The target is the pilus assembly protein HicB from Prevotella bivia.

Target sequence: MKKIVAIIEKGQDGGYAIYAADETIPVVADGLSEEETRQAFSNNLHEQALYIKEKTGMLPKWYDKKMEVEYRYDMSAFFLSFPFINATELARALGLNPSLLRKYKNGLAKASEKQKNMIQEEFDKIVNRLTLVKF

Starting nanobody, numbered sequentially along the chain: EVQLVESGGGLVQAGGFLRLSCELRGSTSDKFPVAWFRQAPGKEREFVAGMYKSAYYAEFVKGRFTISRDNAKSTVYLQMSSLKPEDTAIYFCARSVSTNFIDELPSVAGWGRGTQVTVSS

Backbone model:
């Protein structure tokens, strides 16, 4: 079963865009809500694969009818979606350079895969602690 | 929704130059493939040029038209030169769900309203 990684970006006007992380997959989607945009991206993958088959006689290599899409936020989209999270304070909690995380927030730098994995590990620890909080 | 607003059409003499603009209204607009199509009276709408990271051109306009993109202004341009009366048409900006224009028939997700180009002899 093939897995396609899709990147979610969110604009200041509240709009969403989704595109494949693998640039050889020629599919994008947009929408006014995240859920609608995710659905549109998934539908567009199937539609584009069928279109390519119609035009070339063959399904594209990236296509599997049972493929899964793994959605990941662009770092800037994350902060736009959770505006109550302070980038400087999050960086401190994650053990990261605050200046670097602010650059990711503002789209001025792009995290490497290694950096994203490290961020994910520390982020998961914070989320686990939060789920234990009672009021 | 991302909206497409074309401008820059008008009347021009044969051999002349014209630049069409397509403003992509929406803050995520730099992530979309964009294409220009045209439709002459009584004819089908036909692909002219498309752009995502690279430019693609219909065979009939290759060498005379140039598509370009200014992401800071969220605008895609079609620079037309050596215009002929046969280029007279309504020109449409189109938003595509495909980043690949090799077959000159990208899947269109949305259309602009069009801008008239008239080339006089």
């Amino acid at each position: 079963m093939k897995k396609i990684v899709a990147i979610i970006e969110k604009g200041q006007d509240g709009g969403y865009a989704i595109y494949a992380a693998d640039e050889t997959i020629p599919v994008v989607a947009d929408g006014l809500s995240e859920e609608e945009t995710r659905q549109a991206f998934s539908n567009n993958l199937h539609e584009q694969a069928l279109y390519i088959k119609e035009k070339t006689g063959m399904l594209p290599k990236w296509y599997d009818k049972k493929m899964e899409v793994e959605y990941r936020y662009d770092m800037s989209a994350f902060f736009l979606s959770f505006p109550f999270i302070n980038a400087t304070e999050l960086a401190r909690a994650l053990g990261l350079n605050p200046s670097l995380l602010r650059k990711y927030k503002n789209g001025l730098a792009k995290a490497s895969e290694k950096q994203k994995n490290m961020i994910q590990e520390e982020f998961d620890k914070i989320v686990n602690r939060l789920t234990l909080v009672k009021f | 929704e991302v909206q497409l607003v074309e401008s820059g059409g008008g009347l021009v003499q044969a051999g002349g130059f014209l630049r069409l603009s397509c403003e992509l209204r929406g803050s995520t607009s730099d992530k979309f493939p964009v294409a220009w199509f045209r439709q002459a009276p009584g004819k089908e709408r036909e692909f002219v040029a498309g752009m995502y990271k690279s430019a693609y051109y219909a065979e009939f306009v290759k060498g005379r038209f140039t598509i370009s993109r200014d992401n800071a202004k969220s605008t895609v341009y079609l620079q037309m030169s050596s215009l002929k009366p046969e280029d007279t048409a309504i020109y449409f900006c189109a938003r595509s769900v495909s980043t690949n224009f090799i077959d000159e028939l990208p899947s269109v997700a949305g259309w602009g309203r069009g801008t008239q180009v008239t080339v006089s002899s």

All structures and binding outcomes described here are computed predictions, not measurements.

## Round 1: Ser107 to Met

The starting nanobody is the first template. Its Ser107, a CDR3 residue that hydrogen bonds to target Gln48, is changed to Met. In this variant, predicted recognition of the target is intact.

Met107 lies against Glu47, Gln48 and Tyr51 of a target helix, and binder Leu105 reaches target Lys55, while binder Ser27 loses contacts along target Gly11 to Asp13. The added packing may simply balance the lost hydrogen bonds. The template is unchanged.

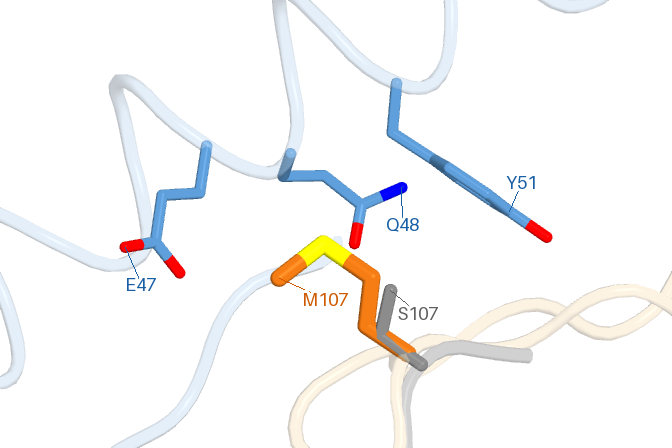
Ser107 to Met, with the old side chain in gray, the new one in orange, and target Glu47, Gln48 and Tyr51 in blue. The close-ups each come from a single predicted structure, whose polar contacts are dashed; the discussion ignores those that don't recur across predictions.

## Round 2: Asn100 to Leu

Asn100 in CDR3, which only grazes target Pro26, becomes Leu. For this mutation, the model expects binding to rise.

Leu100 settles against Pro26, whose nonpolar ring probably suits a hydrocarbon side chain better than an amide. Elsewhere, binder Val2 meets target Asp30 and Gly31, and the backbone of binder Gly26 bonds to target Asp13, as binder Ser27 gives up contacts nearby. The Leu100 variant becomes the template.

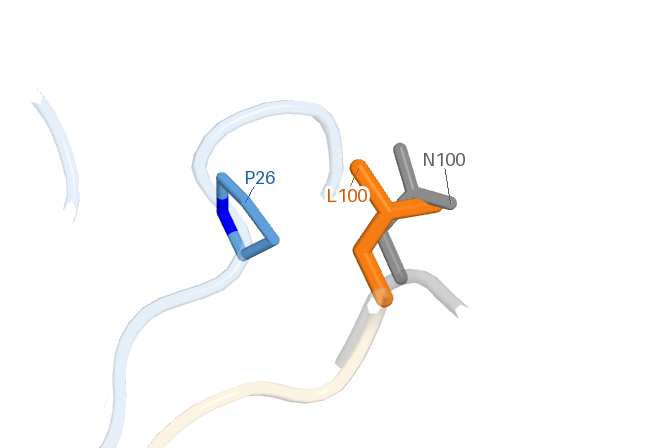
Asn100 to Leu, shown with target Pro26.

## Round 3: Val97 to Gln

Val97 in CDR3 forms a backbone hydrogen bond with target Val28 and rests against target Asn44 and Gln48. Changing it to Gln yields a binder predicted to be equivalent to the template.

Gln97 keeps the backbone bond and the Asn44 contact but no longer packs against Gln48. The main chain, which both residues share, seems to be what matters here. Val97 stays.

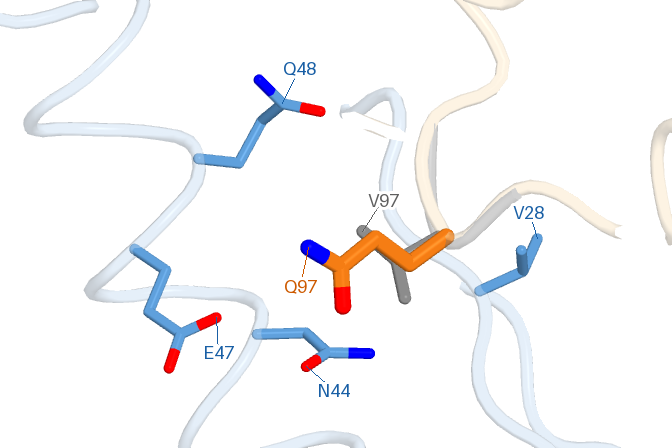
Val97 to Gln, with target Val28, Asn44, Glu47 and Gln48.

## Round 4: Thr99 to Glu

Thr99 in CDR3 lies against target Pro26, and their backbones share a hydrogen bond. In the Thr99 to Glu variant, predicted recognition of the target is far poorer.

No reliable model of the complex emerges, so there are no new contacts to examine. One possibility is that a negative charge is unwelcome beside the target loop carrying Glu23 and Pro26. The template keeps Thr99.

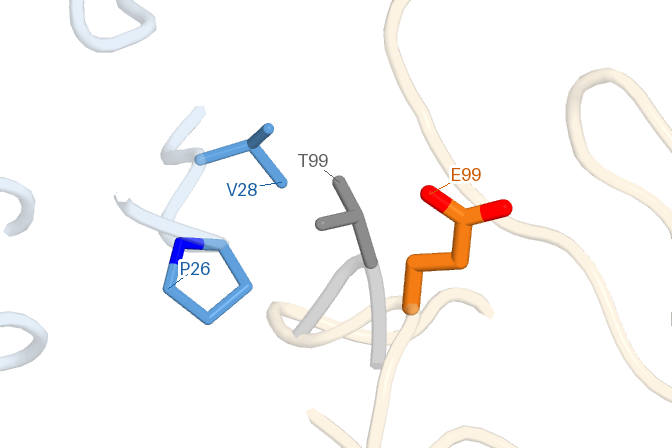
Thr99 to Glu, with target Pro26 and Val28.

## Round 5: Ser27 to Met

Ser27 in CDR1 now makes only glancing contact with target Asp13 and Asp30. For Ser27 to Met, the model expects binding to hold.

Met27 brushes the same residues just as lightly, and binder Val2 loses its contact with target Gly31. The longer side chain apparently finds no surface to cover, and it is not carried forward.

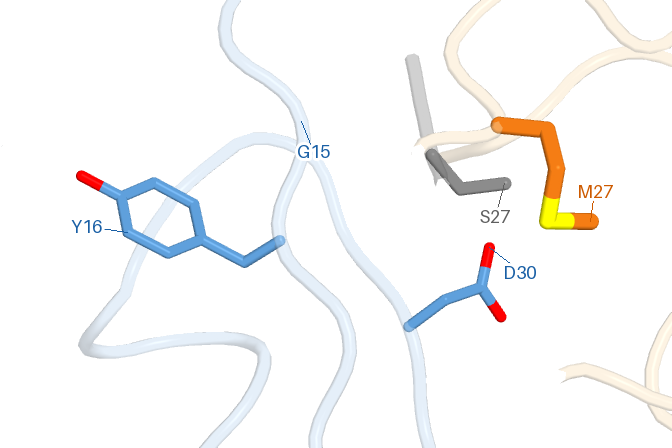
Ser27 to Met, with target Gly15, Tyr16 and Asp30.

## Round 6: Glu104 to Leu

Glu104 in CDR3 packs against target Tyr51, hydrogen bonds to it, and forms a salt bridge with target Lys55. Replacing it with Leu yields a binder predicted to grip the target more loosely.

Leu104 still touches Tyr51 but can make neither polar interaction. Since packing survives, the hydrogen bond and the charge pair are the likely source of the glutamate's advantage, although this mutation cannot separate them. Glu104 is retained.

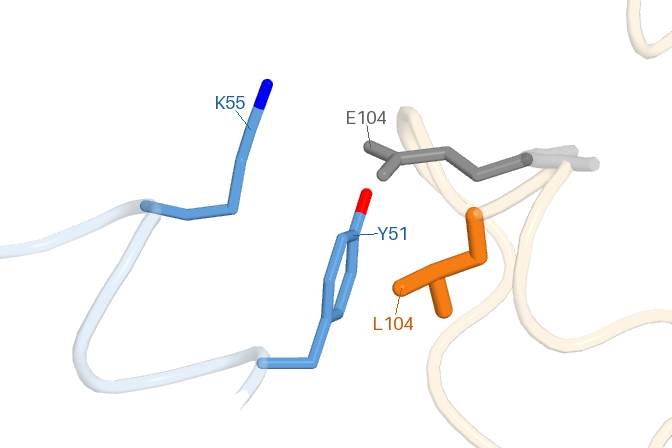
Glu104 to Leu, with target Tyr51 and Lys55.

## Round 7: Ser98 to Lys

Ser98 in CDR3, which hydrogen bonds to target Gln48, becomes Lys. In this variant, computed recognition of the target is much poorer.

The nanobody cannot be placed on the target with any certainty, so the cause must be inferred. Ser98 sits between binder Val97 and Thr99, both bonded to the target's backbone, and a long, charged side chain may not fit without disturbing them. The mutation is dropped.

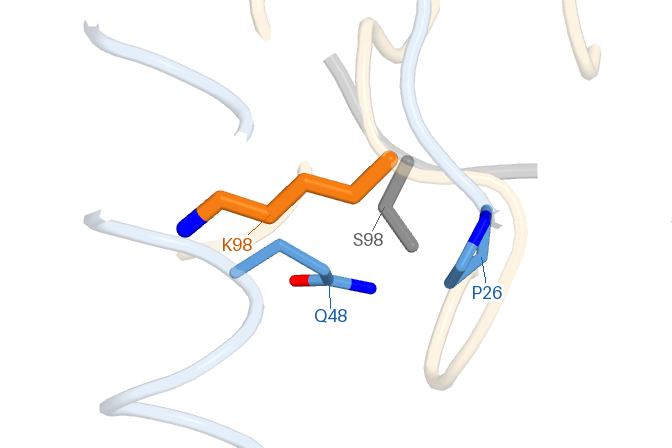
Ser98 to Lys, with target Pro26 and Gln48.

## Round 8: Lys31 to Ile

Lys31 in CDR1 leans on target Tyr19. For Lys31 to Ile, the model expects binding to stay level.

Ile31 touches target Glu9 and Ala17 as well as Tyr19. Wider contact with these strand residues brings no predicted benefit, a reminder that touching more of a target need not mean holding it better. The template keeps Lys31.

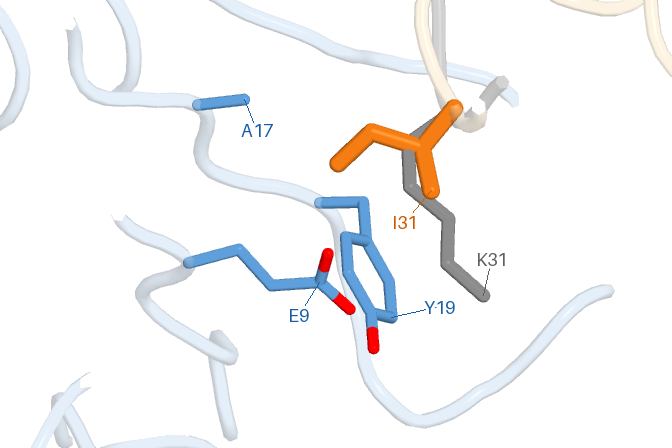
Lys31 to Ile, with target Glu9, Ala17 and Tyr19.

## Round 9: Thr99 to His

Thr99, the CDR3 residue that packs and pairs backbones with target Pro26, is now changed to His. The mutation yields a binder computed to be on a par with the template.

His99 preserves both interactions. A larger residue can therefore be accommodated, which suggests that the trouble with Glu in round 4 lies in charge more than size. Thr99 remains.

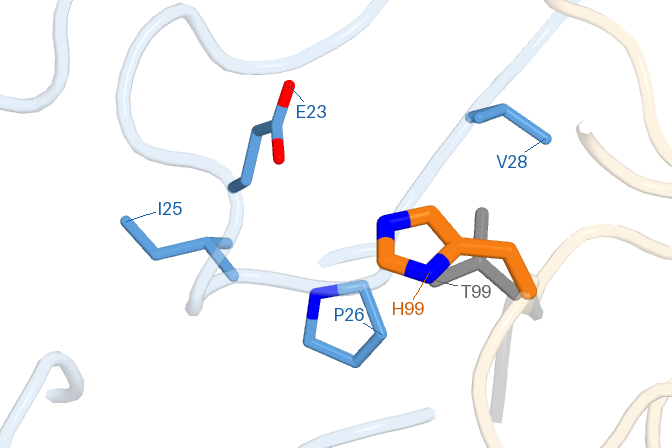
Thr99 to His, with target Glu23, Ile25, Pro26 and Val28.

## Round 10: Lys31 to Gln

Lys31 in CDR1, resting on target Tyr19, is replaced by Gln. In this variant, predicted recognition of the target is preserved.

Gln31 maintains the Tyr19 contact, and binder Glu1 comes to lie against target Leu32. Charged, nonpolar and neutral polar residues all fare alike at position 31, so any side chain able to reach Tyr19 may suffice. The template stands.

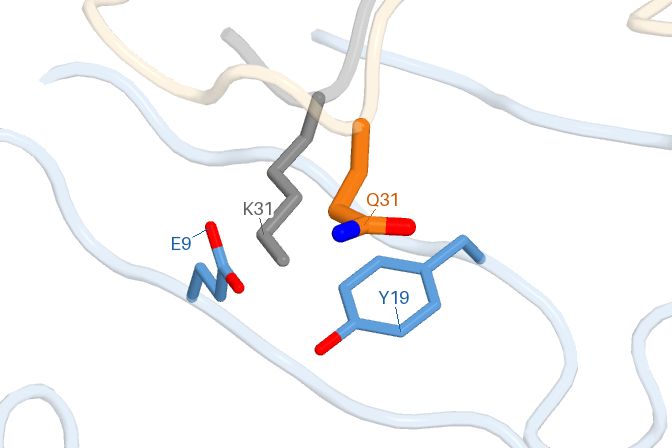
Lys31 to Gln, with target Glu9 and Tyr19.

## Round 11: Thr28 to Asp

Thr28 in CDR1 skims target Glu9, Lys10 and Gly11. For Thr28 to Asp, the model expects binding to hold.

Asp28 makes no lasting contact with the target. The threonine's light touch probably contributes little in this template, leaving little to lose. The mutation is not adopted.

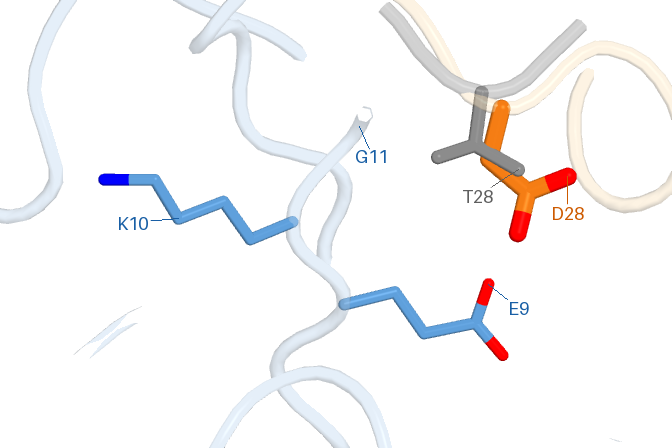
Thr28 to Asp, with target Glu9, Lys10 and Gly11.

## Round 12: Val97 to Asn

Val97 in CDR3, bonded through its backbone to target Val28 and touching target Asn44 and Gln48, becomes Asn. This yields a binder predicted to match the template.

Asn97 retains only the backbone bond, and binder Val2 slips away from target Gly31. As with Gln in round 3, packing is lost at no evident cost, strengthening the inference that this position works mainly through its backbone. Val97 is kept.

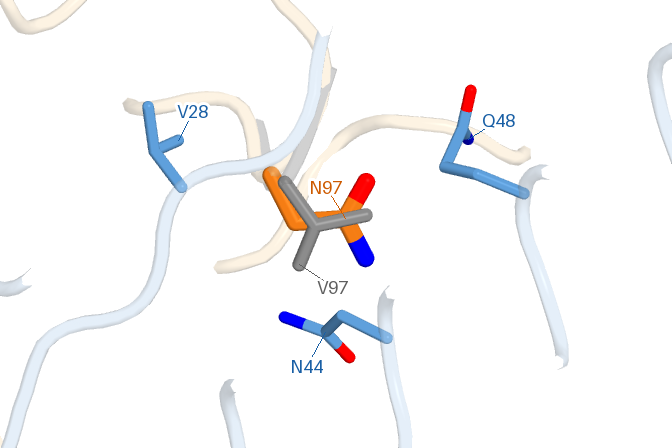
Val97 to Asn, with target Val28, Asn44 and Gln48.

## Round 13: Phe32 to Lys

Phe32 in CDR1 lies across Val28, Ala29 and Asp30 of a target strand. In the Phe32 to Lys variant, predicted recognition of the target is better.

Lys32 gives up Val28 and Ala29 but stays against Asp30 and forms a salt bridge with it. A phenyl ring has little to offer a carboxylate, so the complementary charge is probably worth more than the packing it replaces. This variant, carrying Lys32 and Leu100, becomes the template.

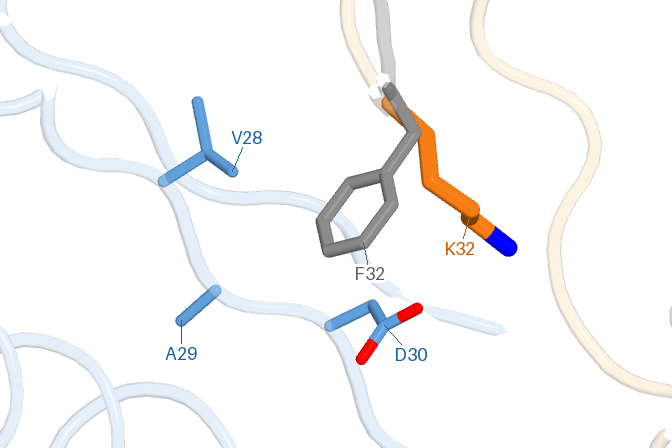
Phe32 to Lys, with target Val28, Ala29 and Asp30.

## Round 14: Ser96 to Leu

Ser96 in CDR3 is in only marginal contact with target Val28. For Ser96 to Leu, the model expects binding to rise.

Leu96 is no more engaged with Val28, so its own contacts do not explain the result. The differences lie elsewhere: binder Gln3 replaces Val2 against target Asp30 and Gly31 and hydrogen bonds to the backbone of target Leu32, while binder Ser107 loses its bond to target Gln48. The leucine may act indirectly, by altering the shape or seating of the loop. Leu96 joins the template.

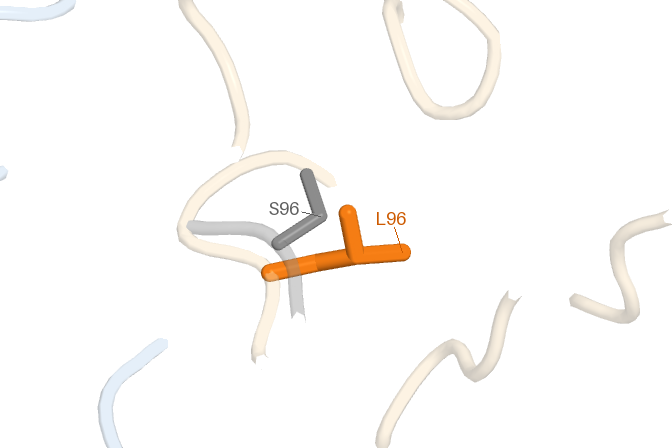
Ser96 to Leu, with no target residue near enough to be drawn.

## Round 15: Ser98 to Leu

In the current template, Ser98 of CDR3 lightly brushes target Pro26, Val28 and Gln48. Changing it to Leu yields what is predicted to be a looser binder.

Leu98 presses against target Pro26, Val27, Gln48 and Tyr51, and binder Lys32 reaches target Ala17. However, binder Gln3 loses its contacts, with Val2 returning to target Asp30 and Gly31. Taken with Lys in round 7, this suggests that bulk at position 98 pushes the nanobody out of its preferred seating. Ser98 stays.

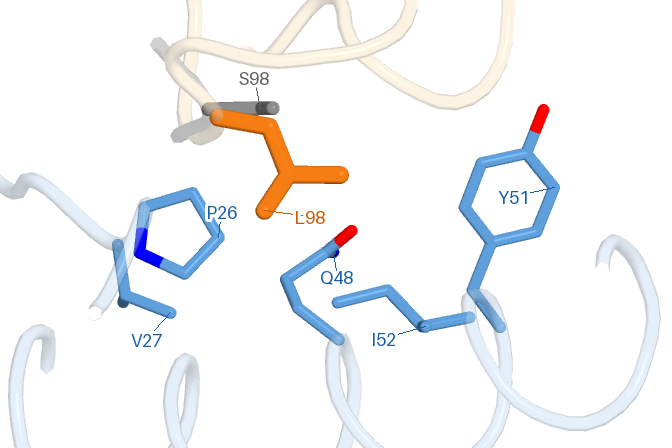
Ser98 to Leu, with target Pro26, Val27, Gln48, Tyr51 and Ile52.

## Round 16: Lys53 to Tyr

Lys53 in CDR2 forms a salt bridge with target Glu23. In the Lys53 to Tyr variant, computed recognition of the target is intact.

Tyr53 lies against Glu23 and hydrogen bonds to it, which plausibly makes up for the lost charge pair. The template keeps Lys53.

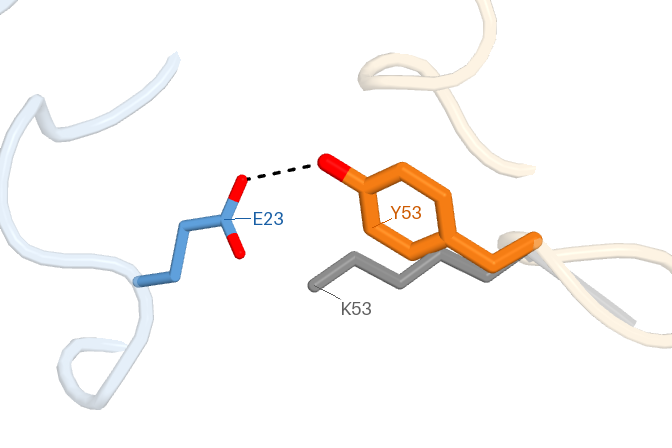
Lys53 to Tyr, with target Glu23.

## Round 17: Phe101 to Ala

Phe101 in CDR3 sits against Tyr51, Ile52 and Lys55 on the target helix. For Phe101 to Ala, the model expects binding to fall.

Ala101 has no consistent contact with the target, and binder Gln3 again yields its place to Val2. A methyl group is probably too small to cover the largely nonpolar patch that the ring occupies. Phe101 is retained.

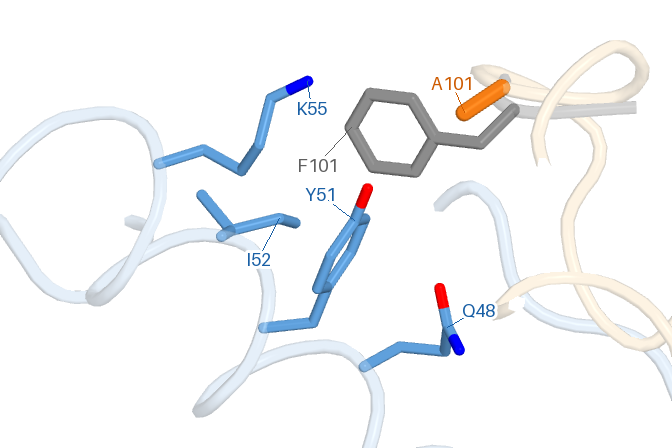
Phe101 to Ala, with target Gln48, Tyr51, Ile52 and Lys55.

## The resulting design

The best design overall is the template from round 14, which combines Phe32 to Lys, Ser96 to Leu and Asn100 to Leu. It is predicted to bind far better than the starting nanobody, and its interface is modelled with confidence.

Final sequence: EVQLVESGGGLVQAGGFLRLSCELRGSTSDKKPVAWFRQAPGKEREFVAGMYKSAYYAEFVKGRFTISRDNAKSTVYLQMSSLKPEDTAIYFCARLVSTLFIDELPSVAGWGRGTQVTVSS

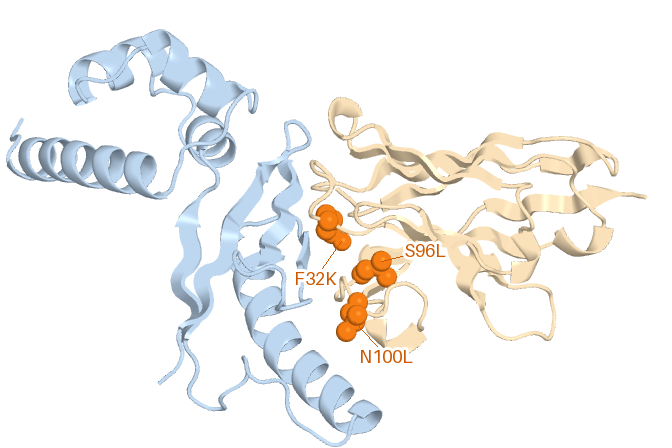
The whole final complex, with the target in pale blue, the nanobody in pale orange, and the side chains that differ from the start as orange spheres.

The predictions favor a binder whose CDR3 pairs its backbone, at positions 97 and 99, with target Val28 and Pro26. Position 97 accepts Val, Gln or Asn, and position 99 accepts Thr or His, while the small Ser does best between them. Nonpolar side chains are favored where the target offers nonpolar surface: Leu100 on target Pro26, and Phe101 on the helix around target Tyr51 and Ile52. Leu is also preferred to Ser at position 96, although its effect appears indirect.

At the charged parts of the site, the predictions favor complementary partners, with binder Glu104 facing target Lys55 and binder Lys32 joining Arg95 at target Asp30. Position 53 can engage target Glu23 with either Lys or Tyr, and the mutations tried at binder positions 27, 28, 31 and 107 make little difference. The changes to avoid, by these predictions, are a bulky residue at 98, an acidic one at 99, a small one in place of the ring at 101, and a nonpolar one in place of the carboxylate at 104.